Target, an AraC family transcriptional regulator from Campylobacter: MQGSILNKISKAVAKIKNEFSQKLNMKDVARECDMSESSLYHNFKTVTSLSPVAFQKKIRLEEAKNLLVNKNIGVAQAAFDVGCESASQFSREYARMFGMPPKVHSEILRSGVAS

Starting binder, a nanobody (VHH): EVQLVESGGGLVQPGGSLRLSCAASGFTLSSYNMSWVRQAPGKGLEWVATIYRYLNYTDYVDSVQGRFTISRDNAKKSLYLQMNSLRAEDTAVYYCAREDELDGFEGNDFAKRGQGTLVTVSS

Predicted starting complex, target first:
């Protein structure tokens, strides 16, 4: 029984990871996992410690860091590319997770990686 | 146990200055982003300033930029907000807050804060 729920949440995790830049549609995710929306929310949070929306935010921020370092693009473009609608909100959430603003962080990471 | 205790508030005339302090205990201050937030009478919480854990980089809401300075002293386990050129609209209860990654993701920004210190800017 618990293994079946874990399999369903694994599918939800994979879907969110694959579609992280798109608007999260809980109704669609729940349908694909054969769960109600409330059951999906509860079990996803129990398994991952995060709500589906919070999990998506984390994935977006991790990808934005990679884009800023590897693509040499601006902060606003990275925020847009990962699906964020507000560059200022993105910058604050990024700094909360990584401990410094995205522009400063990417400059340090690019300058420190001479190899 | 995480504790944050704000102090230094009071009554001040427009154009005056105050320095707020926040005594932190139960955690390593340098390991966290730390913020000041405020709540004006009848309003919600407003973010004021953050000092980031990496390199002590700082950021401010536009309305206080150039007037307020956030700083911390890790040896004294204290966070500070120097407030200059105070205006009536700065009147609020000011809170010291620790930013936790999980709280921010769940929309619980500033959940770990003290009880606040009142700043009243009035003629």
């Amino acid at each position: 029984m618990q293994g079946s729920i874990l399999n369903k949440i694994s599918k939800a995790v994979a879907k969110i990871k694959n579609e992280f830049s798109q608007k999260l549609n809980m109704k669609d995710v729940a349908r694909e996992c054969d769960m109600s929306e409330s059951s999906l929310y509860h079990n996803f949070k129990t398994v991952t410690s995060l709500s589906p929306v919070a999990f998506q935010k984390k994935i977006r921020l991790e990808e934005a860091k990679n884009l800023l370092v590897n693509k040499n693009i601006g902060v606003a473009q990275a925020a847009f590319d990962v699906g964020c609608e507000s560059a200022s909100q993105f910058s604050r959430e990024y700094a909360r997770m990584f401990g410094m603003p995205p522009k400063v962080h990417s400059e340090i990471l690019r300058s420190g990686v001479a190899s | 146990e995480v504790q944050l205790v704000e102090s230094g508030g009071g009554l001040v005339q427009p154009g005056g200055s105050l320095r707020l302090s926040c005594a932190a205990s139960g955690f390593t201050l340098s390991s966290y982003n730390m913020s000041w937030v405020r709540q004006a009478p009848g309003k919600g919480l407003e973010w004021v300033a953050t000092i980031y854990r990496y390199l002590n980089y700082t950021d401010y809401v536009d309305s206080v930029q150039g007037r307020f300075t956030i700083s911390r002293d890790n040896a004294k386990k204290s966070l500070y907000l120097q407030m200059n050129s105070l205006r009536a609209e700065d009147t609020a209860v000011y809170y010291c807050a620790r930013e936790d990654e999980l709280d921010g993701f769940e929309g619980n920004d500033f959940a770990k804060r003290g009880q606040g210190t009142l700043v009243t800017v009035s003629s």

The site on the target spans two stretches of helix and loop. One, from Leu50 to Leu61, meets the binder's CDR3. The other runs from Ala95 to Val104: CDR1 and CDR3 reach its helical part around Arg96, while CDR2 lies along the loop at Gly99. Numbering is sequential along each chain. All structures are predicted, and every binding outcome is computed from their interfaces rather than measured. Each round alters the best design so far, called the parent.

Round 1 changes Gly104 to Ser and Asp109 to Pro. The glycine grazes target Arg96, and the aspartate forms a salt bridge with it. The pair is predicted to improve binding greatly and is carried forward. Pro109 rests against Arg96, binder Glu99 adds packing there, and binder Phe105 gains a backbone hydrogen bond to target Lys57 while leaving Leu61. Both substitutions may stiffen CDR3, but their contributions cannot be separated.

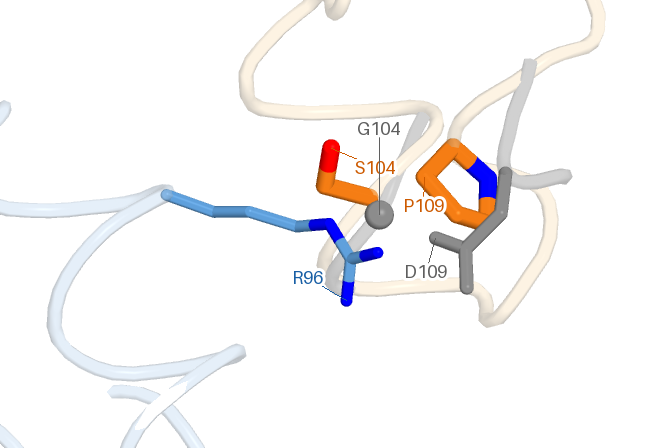
Gly104 to Ser and Asp109 to Pro beside target Arg96, with old side chains gray, new ones orange and target residues blue. Throughout, dashed lines are the polar contacts of just the one model drawn; the text follows the consensus of the predictions, so the two can differ.

Round 2 changes Glu106 to Leu. The glutamate hydrogen-bonds to the backbone and side chain of target Ser51 and touches Ala54. Predicted binding is much weaker. Leucine finds no lasting contact, and CDR3 also loses its Leu102 packing against target Leu50 and its hydrogen bond to Lys57. The carboxylate probably anchors the loop through bonds that a hydrocarbon cannot make.

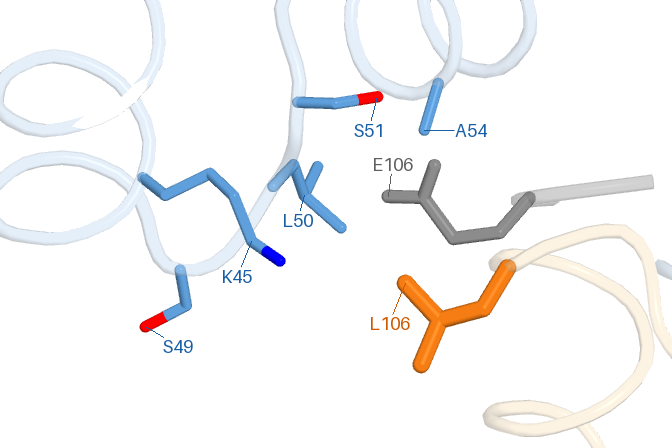
Glu106 to Leu near target Ser51 and Ala54.

Round 3 combines Tyr57 to Leu with Pro109 to Glu. The tyrosine lies against target Pro101 and Val104, the proline against Arg96. The combination is predicted to impair binding. Leu57 keeps only Val104, and although Glu109 forms a salt bridge with Arg96, binder Asn33 loses its hydrogen bond to that residue's backbone. Either substitution could be responsible, but an added charge pair evidently guarantees no gain.

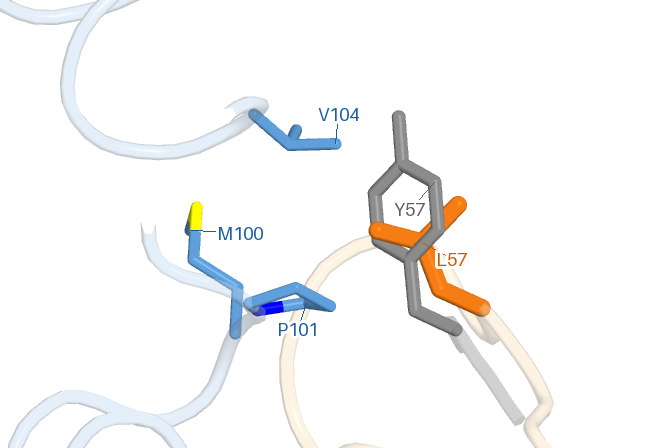
Tyr57 to Leu near target Pro101 and Val104.

Round 4 changes Asn33 to Ser, replacing an amide that hydrogen-bonds to the backbone of target Arg96. The modelled interaction gets weaker. Serine merely brushes target Gly99 and is probably too short to make the bond.

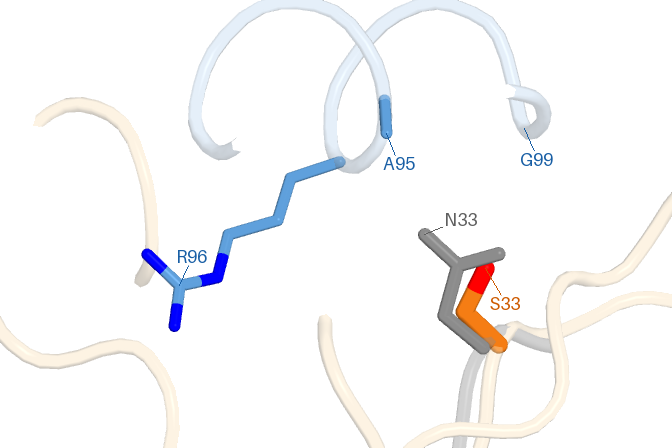
Asn33 to Ser beside target Ala95, Arg96 and Gly99.

Round 5 pairs Tyr54 to Trp with Leu102 to Tyr. Tyr54 covers target Phe98, Gly99 and Met100, and Leu102 touches target Leu50. Together they are predicted to diminish binding. Trp54 retains a backbone hydrogen bond with Gly99 but loses Phe98, while Tyr102 still meets Leu50. One or both larger side chains may fit less well.

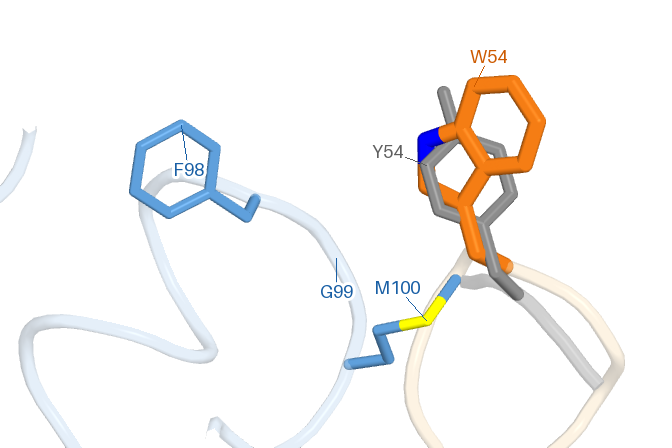
Tyr54 to Trp against target Phe98, Gly99 and Met100.

Round 6 changes Phe105 to Leu, where the ring contacts target Leu50, Lys57, Lys58 and Met97. Predicted binding is much stronger, and this variant becomes the parent. Leucine gives up Met97 but keeps the other three and the backbone hydrogen bond to Lys57, while binder Ser104 settles against target Arg96. A smaller hydrophobic group may sit more comfortably among Leu50 and the lysines' hydrocarbon stems.

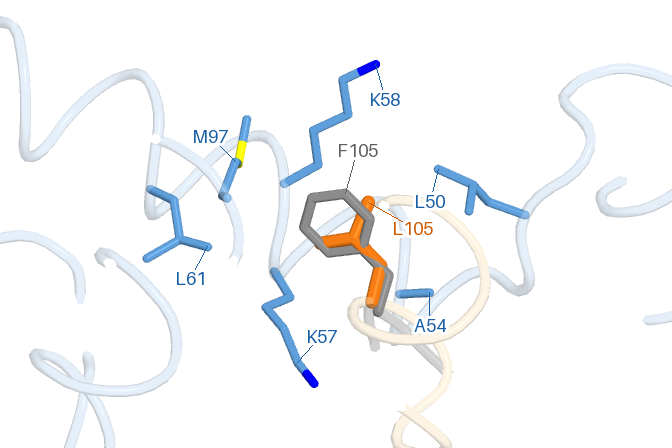
Phe105 to Leu among target Leu50, Lys57, Lys58 and Met97.

Round 7 changes Leu105 to Trp, at that same patch of target Leu50, Lys57 and Lys58. The substitution is predicted to be strongly deleterious. Tryptophan additionally reaches target Leu61 and Met97, but binder Ser104 and Glu106 lose their packing against target Arg96 and Ala54, respectively. Its bulk seems to win contacts at its neighbours' expense.

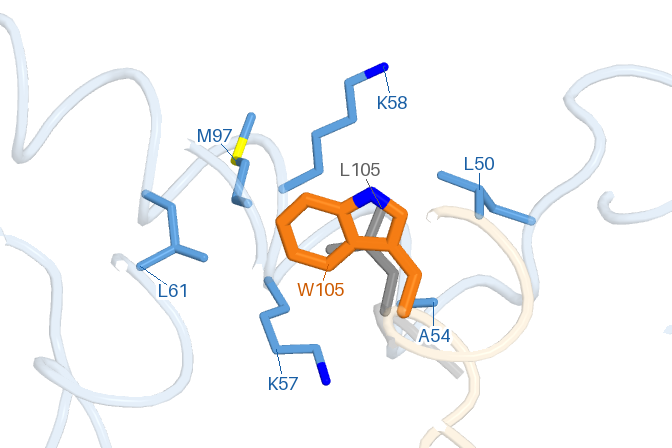
Leu105 to Trp among target Leu50, Lys57, Lys58, Leu61 and Met97.

Round 8 changes Glu99 to Asp. The glutamate both lies against target Arg96 and forms a salt bridge with it. Predicted binding is weaker. Aspartate hardly reaches the arginine, suggesting that the charge needs glutamate's extra methylene to be useful.

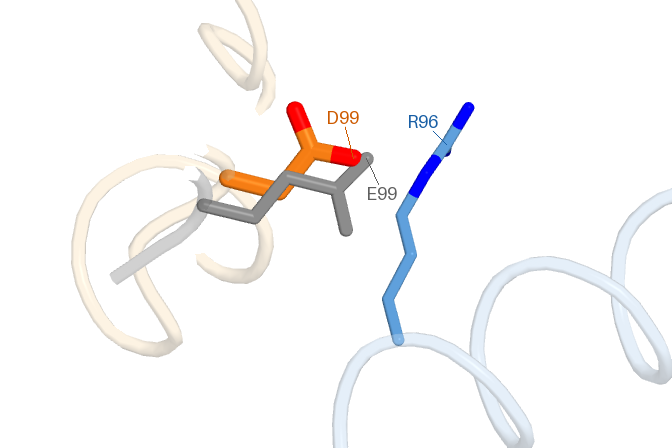
Glu99 to Asp beside target Arg96.

Round 9 combines Tyr54 to Ile with Leu105 to Asn. The tyrosine covers target Phe98 through Met100, and the leucine meets Leu50, Lys57 and Lys58. The modelled interaction gets far weaker. The binder cannot be placed reliably, so its contacts are unknown. Losing a ring on one side and burying a polar amide on the other could each contribute.

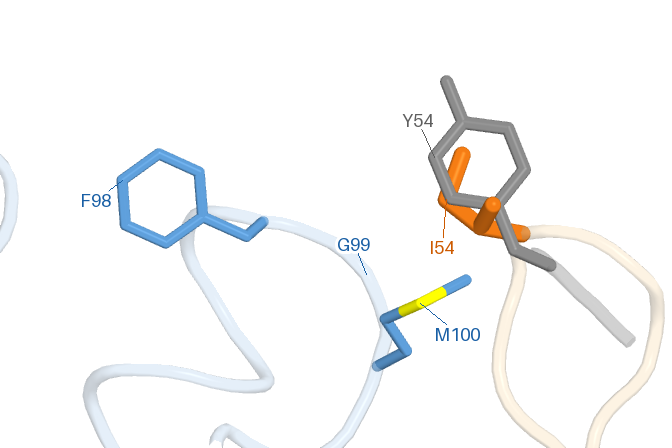
Tyr54 to Ile with target Phe98, Gly99 and Met100.

Round 10 changes Tyr57 to Asn, removing a ring that touches target Pro101 and Val104. This is predicted to be neutral, and the parent stays. Asparagine retains only Pro101, so the Val104 contact appears dispensable.

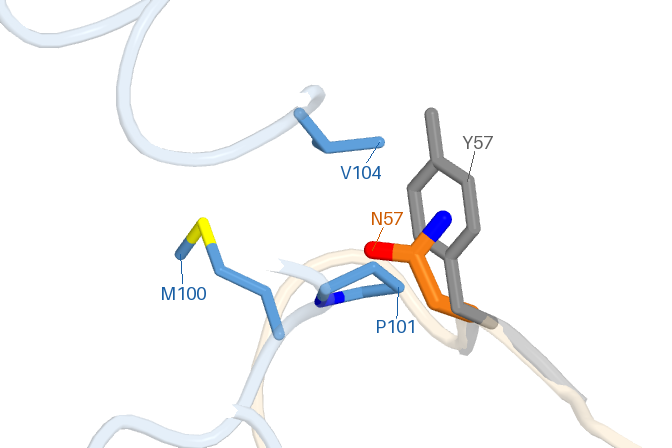
Tyr57 to Asn near target Pro101 and Val104.

Round 11 changes Tyr52 to Lys, where the ring rests on target Ala95 and Gly99. The substitution is predicted to impair binding severely. No dependable arrangement of the complex emerges. A flexible, positive chain is plausibly a poor replacement for a flat ring, especially near target Arg96.

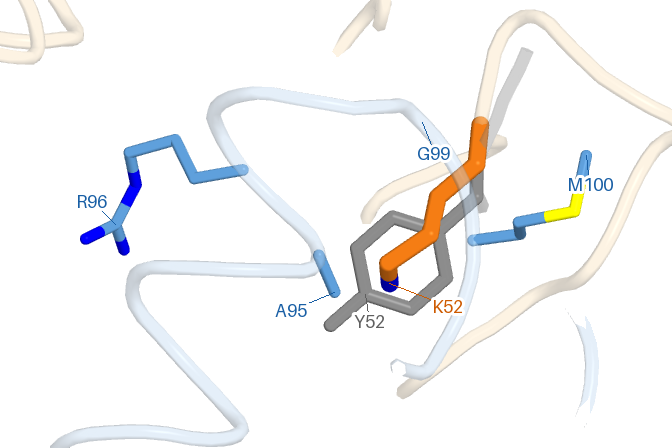
Tyr52 to Lys with target Ala95, Arg96 and Gly99.

Round 12 changes Ser104 to Trp. The serine contacts only target Arg96. Predicted binding is about the same, so serine stays. Tryptophan spreads across target Lys57, Leu61, Glu93, Arg96 and Met97. There appears to be room here, though the contacts do not explain why filling it brings no gain.

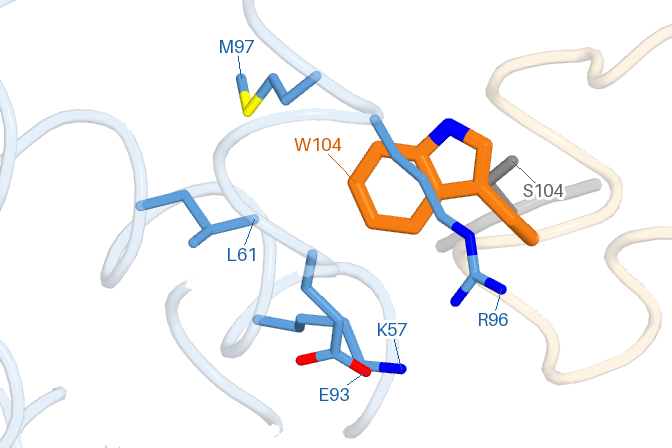
Ser104 to Trp among target Lys57, Leu61, Glu93, Arg96 and Met97.

Round 13 joins Glu99 to Asp with Phe110 to Leu. The glutamate makes its salt bridge with target Arg96, which the phenylalanine only skims. The pair is predicted to diminish binding sharply. Asp99 touches Arg96 without a salt bridge, and Leu110 has no stable contact. The drop exceeds that for Asp99 alone, implying an added cost from Leu110 in this setting that the contacts leave unexplained.

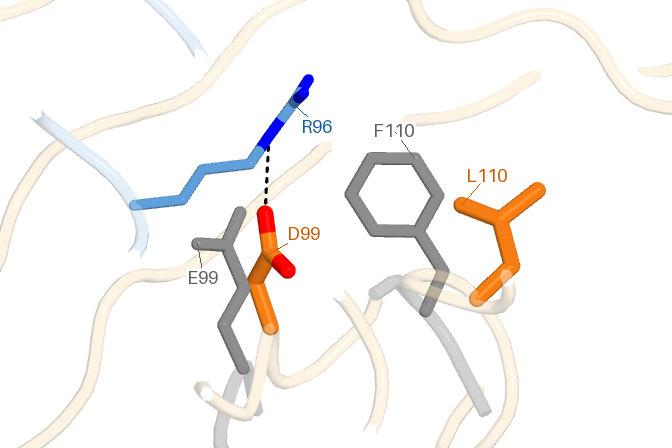
Glu99 to Asp and Phe110 to Leu beside target Arg96.

Round 14 changes Phe110 to Glu, again replacing the ring that skims target Arg96. The modelled interaction is essentially unchanged, and the parent is retained. Glu110 makes no persistent contact, while binder Tyr52 gains packing against Arg96. With Glu99 intact, position 110 apparently does not need a ring.

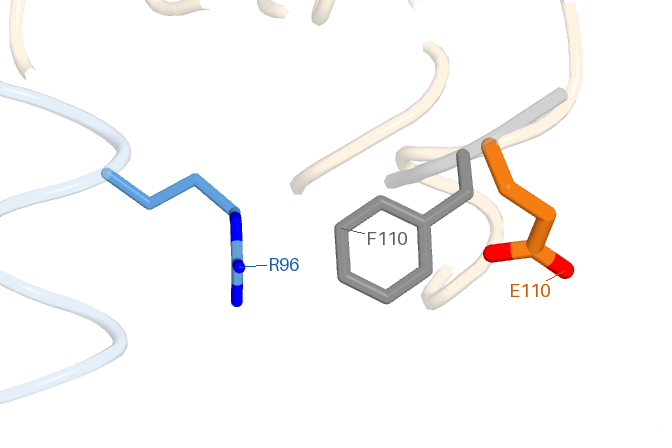
Phe110 to Glu near target Arg96.

Round 15 changes Glu101 to Ile. The glutamate makes only glancing contact with target Lys58 and Met97. The substitution is predicted to boost binding and joins the parent. Isoleucine nestles against Met97, probably a better partner for that nonpolar side chain than a carboxylate with no salt bridge.

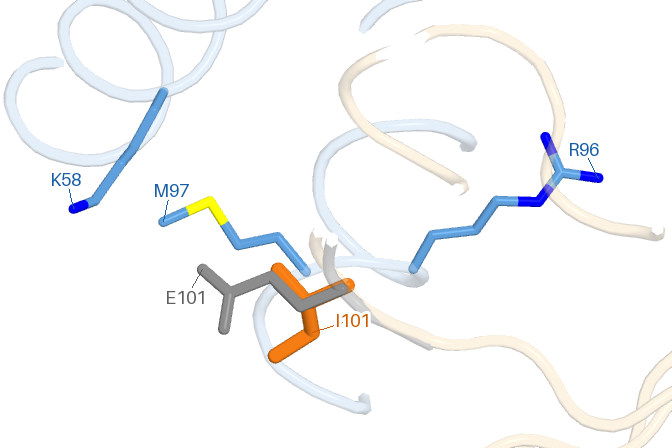
Glu101 to Ile near target Lys58, Arg96 and Met97.

Round 16 pairs Asn33 to Tyr with Leu105 to Tyr. The asparagine hydrogen-bonds to the target backbone at Ala95 and Arg96, and the leucine sits against Leu50, Lys57 and Lys58. Predicted binding is far weaker. The complex is too uncertain to read contacts from. Lost hydrogen bonds and crowding would both fit earlier rounds, but neither is isolated here.

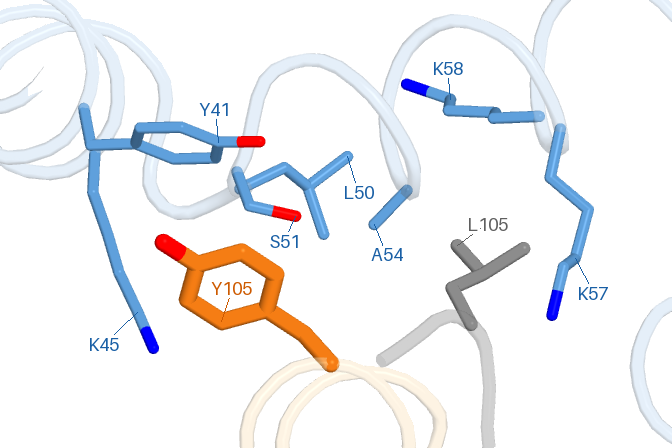
Leu105 to Tyr, laid onto the parent's pose, near target Leu50, Lys57 and Lys58.

Round 17 changes Tyr54 to Phe. The tyrosine covers target Phe98, Gly99 and Met100 and shares a backbone hydrogen bond with Gly99. The substitution is predicted to be neutral and is not kept. Phenylalanine preserves all these contacts, suggesting that the hydroxyl adds little.

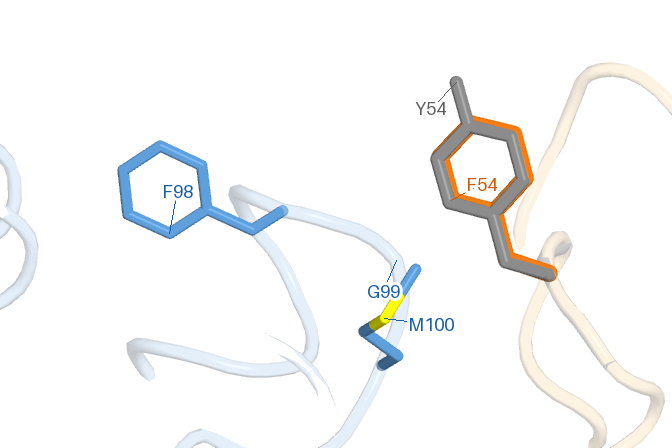
Tyr54 to Phe against target Phe98, Gly99 and Met100.

The highest-ranked design is the round 15 variant, carrying Glu101 to Ile, Gly104 to Ser, Phe105 to Leu and Asp109 to Pro. Its interface is modelled with confidence, and its predicted binding is much stronger than that of the start.

Its sequence: EVQLVESGGGLVQPGGSLRLSCAASGFTLSSYNMSWVRQAPGKGLEWVATIYRYLNYTDYVDSVQGRFTISRDNAKKSLYLQMNSLRAEDTAVYYCAREDILDSLEGNPFAKRGQGTLVTVSS

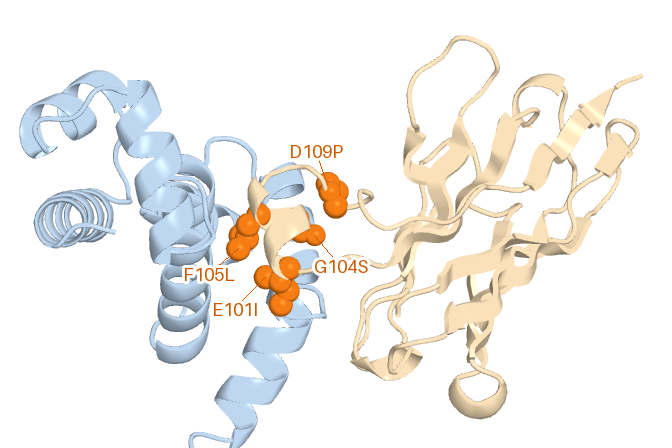
The final complex, with the target pale blue, the binder pale orange and side chains that differ from the start as orange spheres.

Against this target, the predictions favor a binder with polar side chains of sufficient reach: Asn33 for the target backbone at Ala95 and Arg96, Glu99 for the charge of target Arg96, and Glu106 for target Ser51. They favor aromatic rings at binder positions 52 and 54 along the target's Gly99 loop, and moderate aliphatic groups in CDR3, with Ile101 on target Met97 and Leu105 among target Leu50, Lys57 and Lys58. Binder Ser104 and Pro109 are favored as a pair, while positions 57, 104 and 110 each tolerate at least one very different residue. The predictions argue against shortening or removing the polar anchors, placing lysine at 52, or putting a large ring at 105, even when it touches more of the target.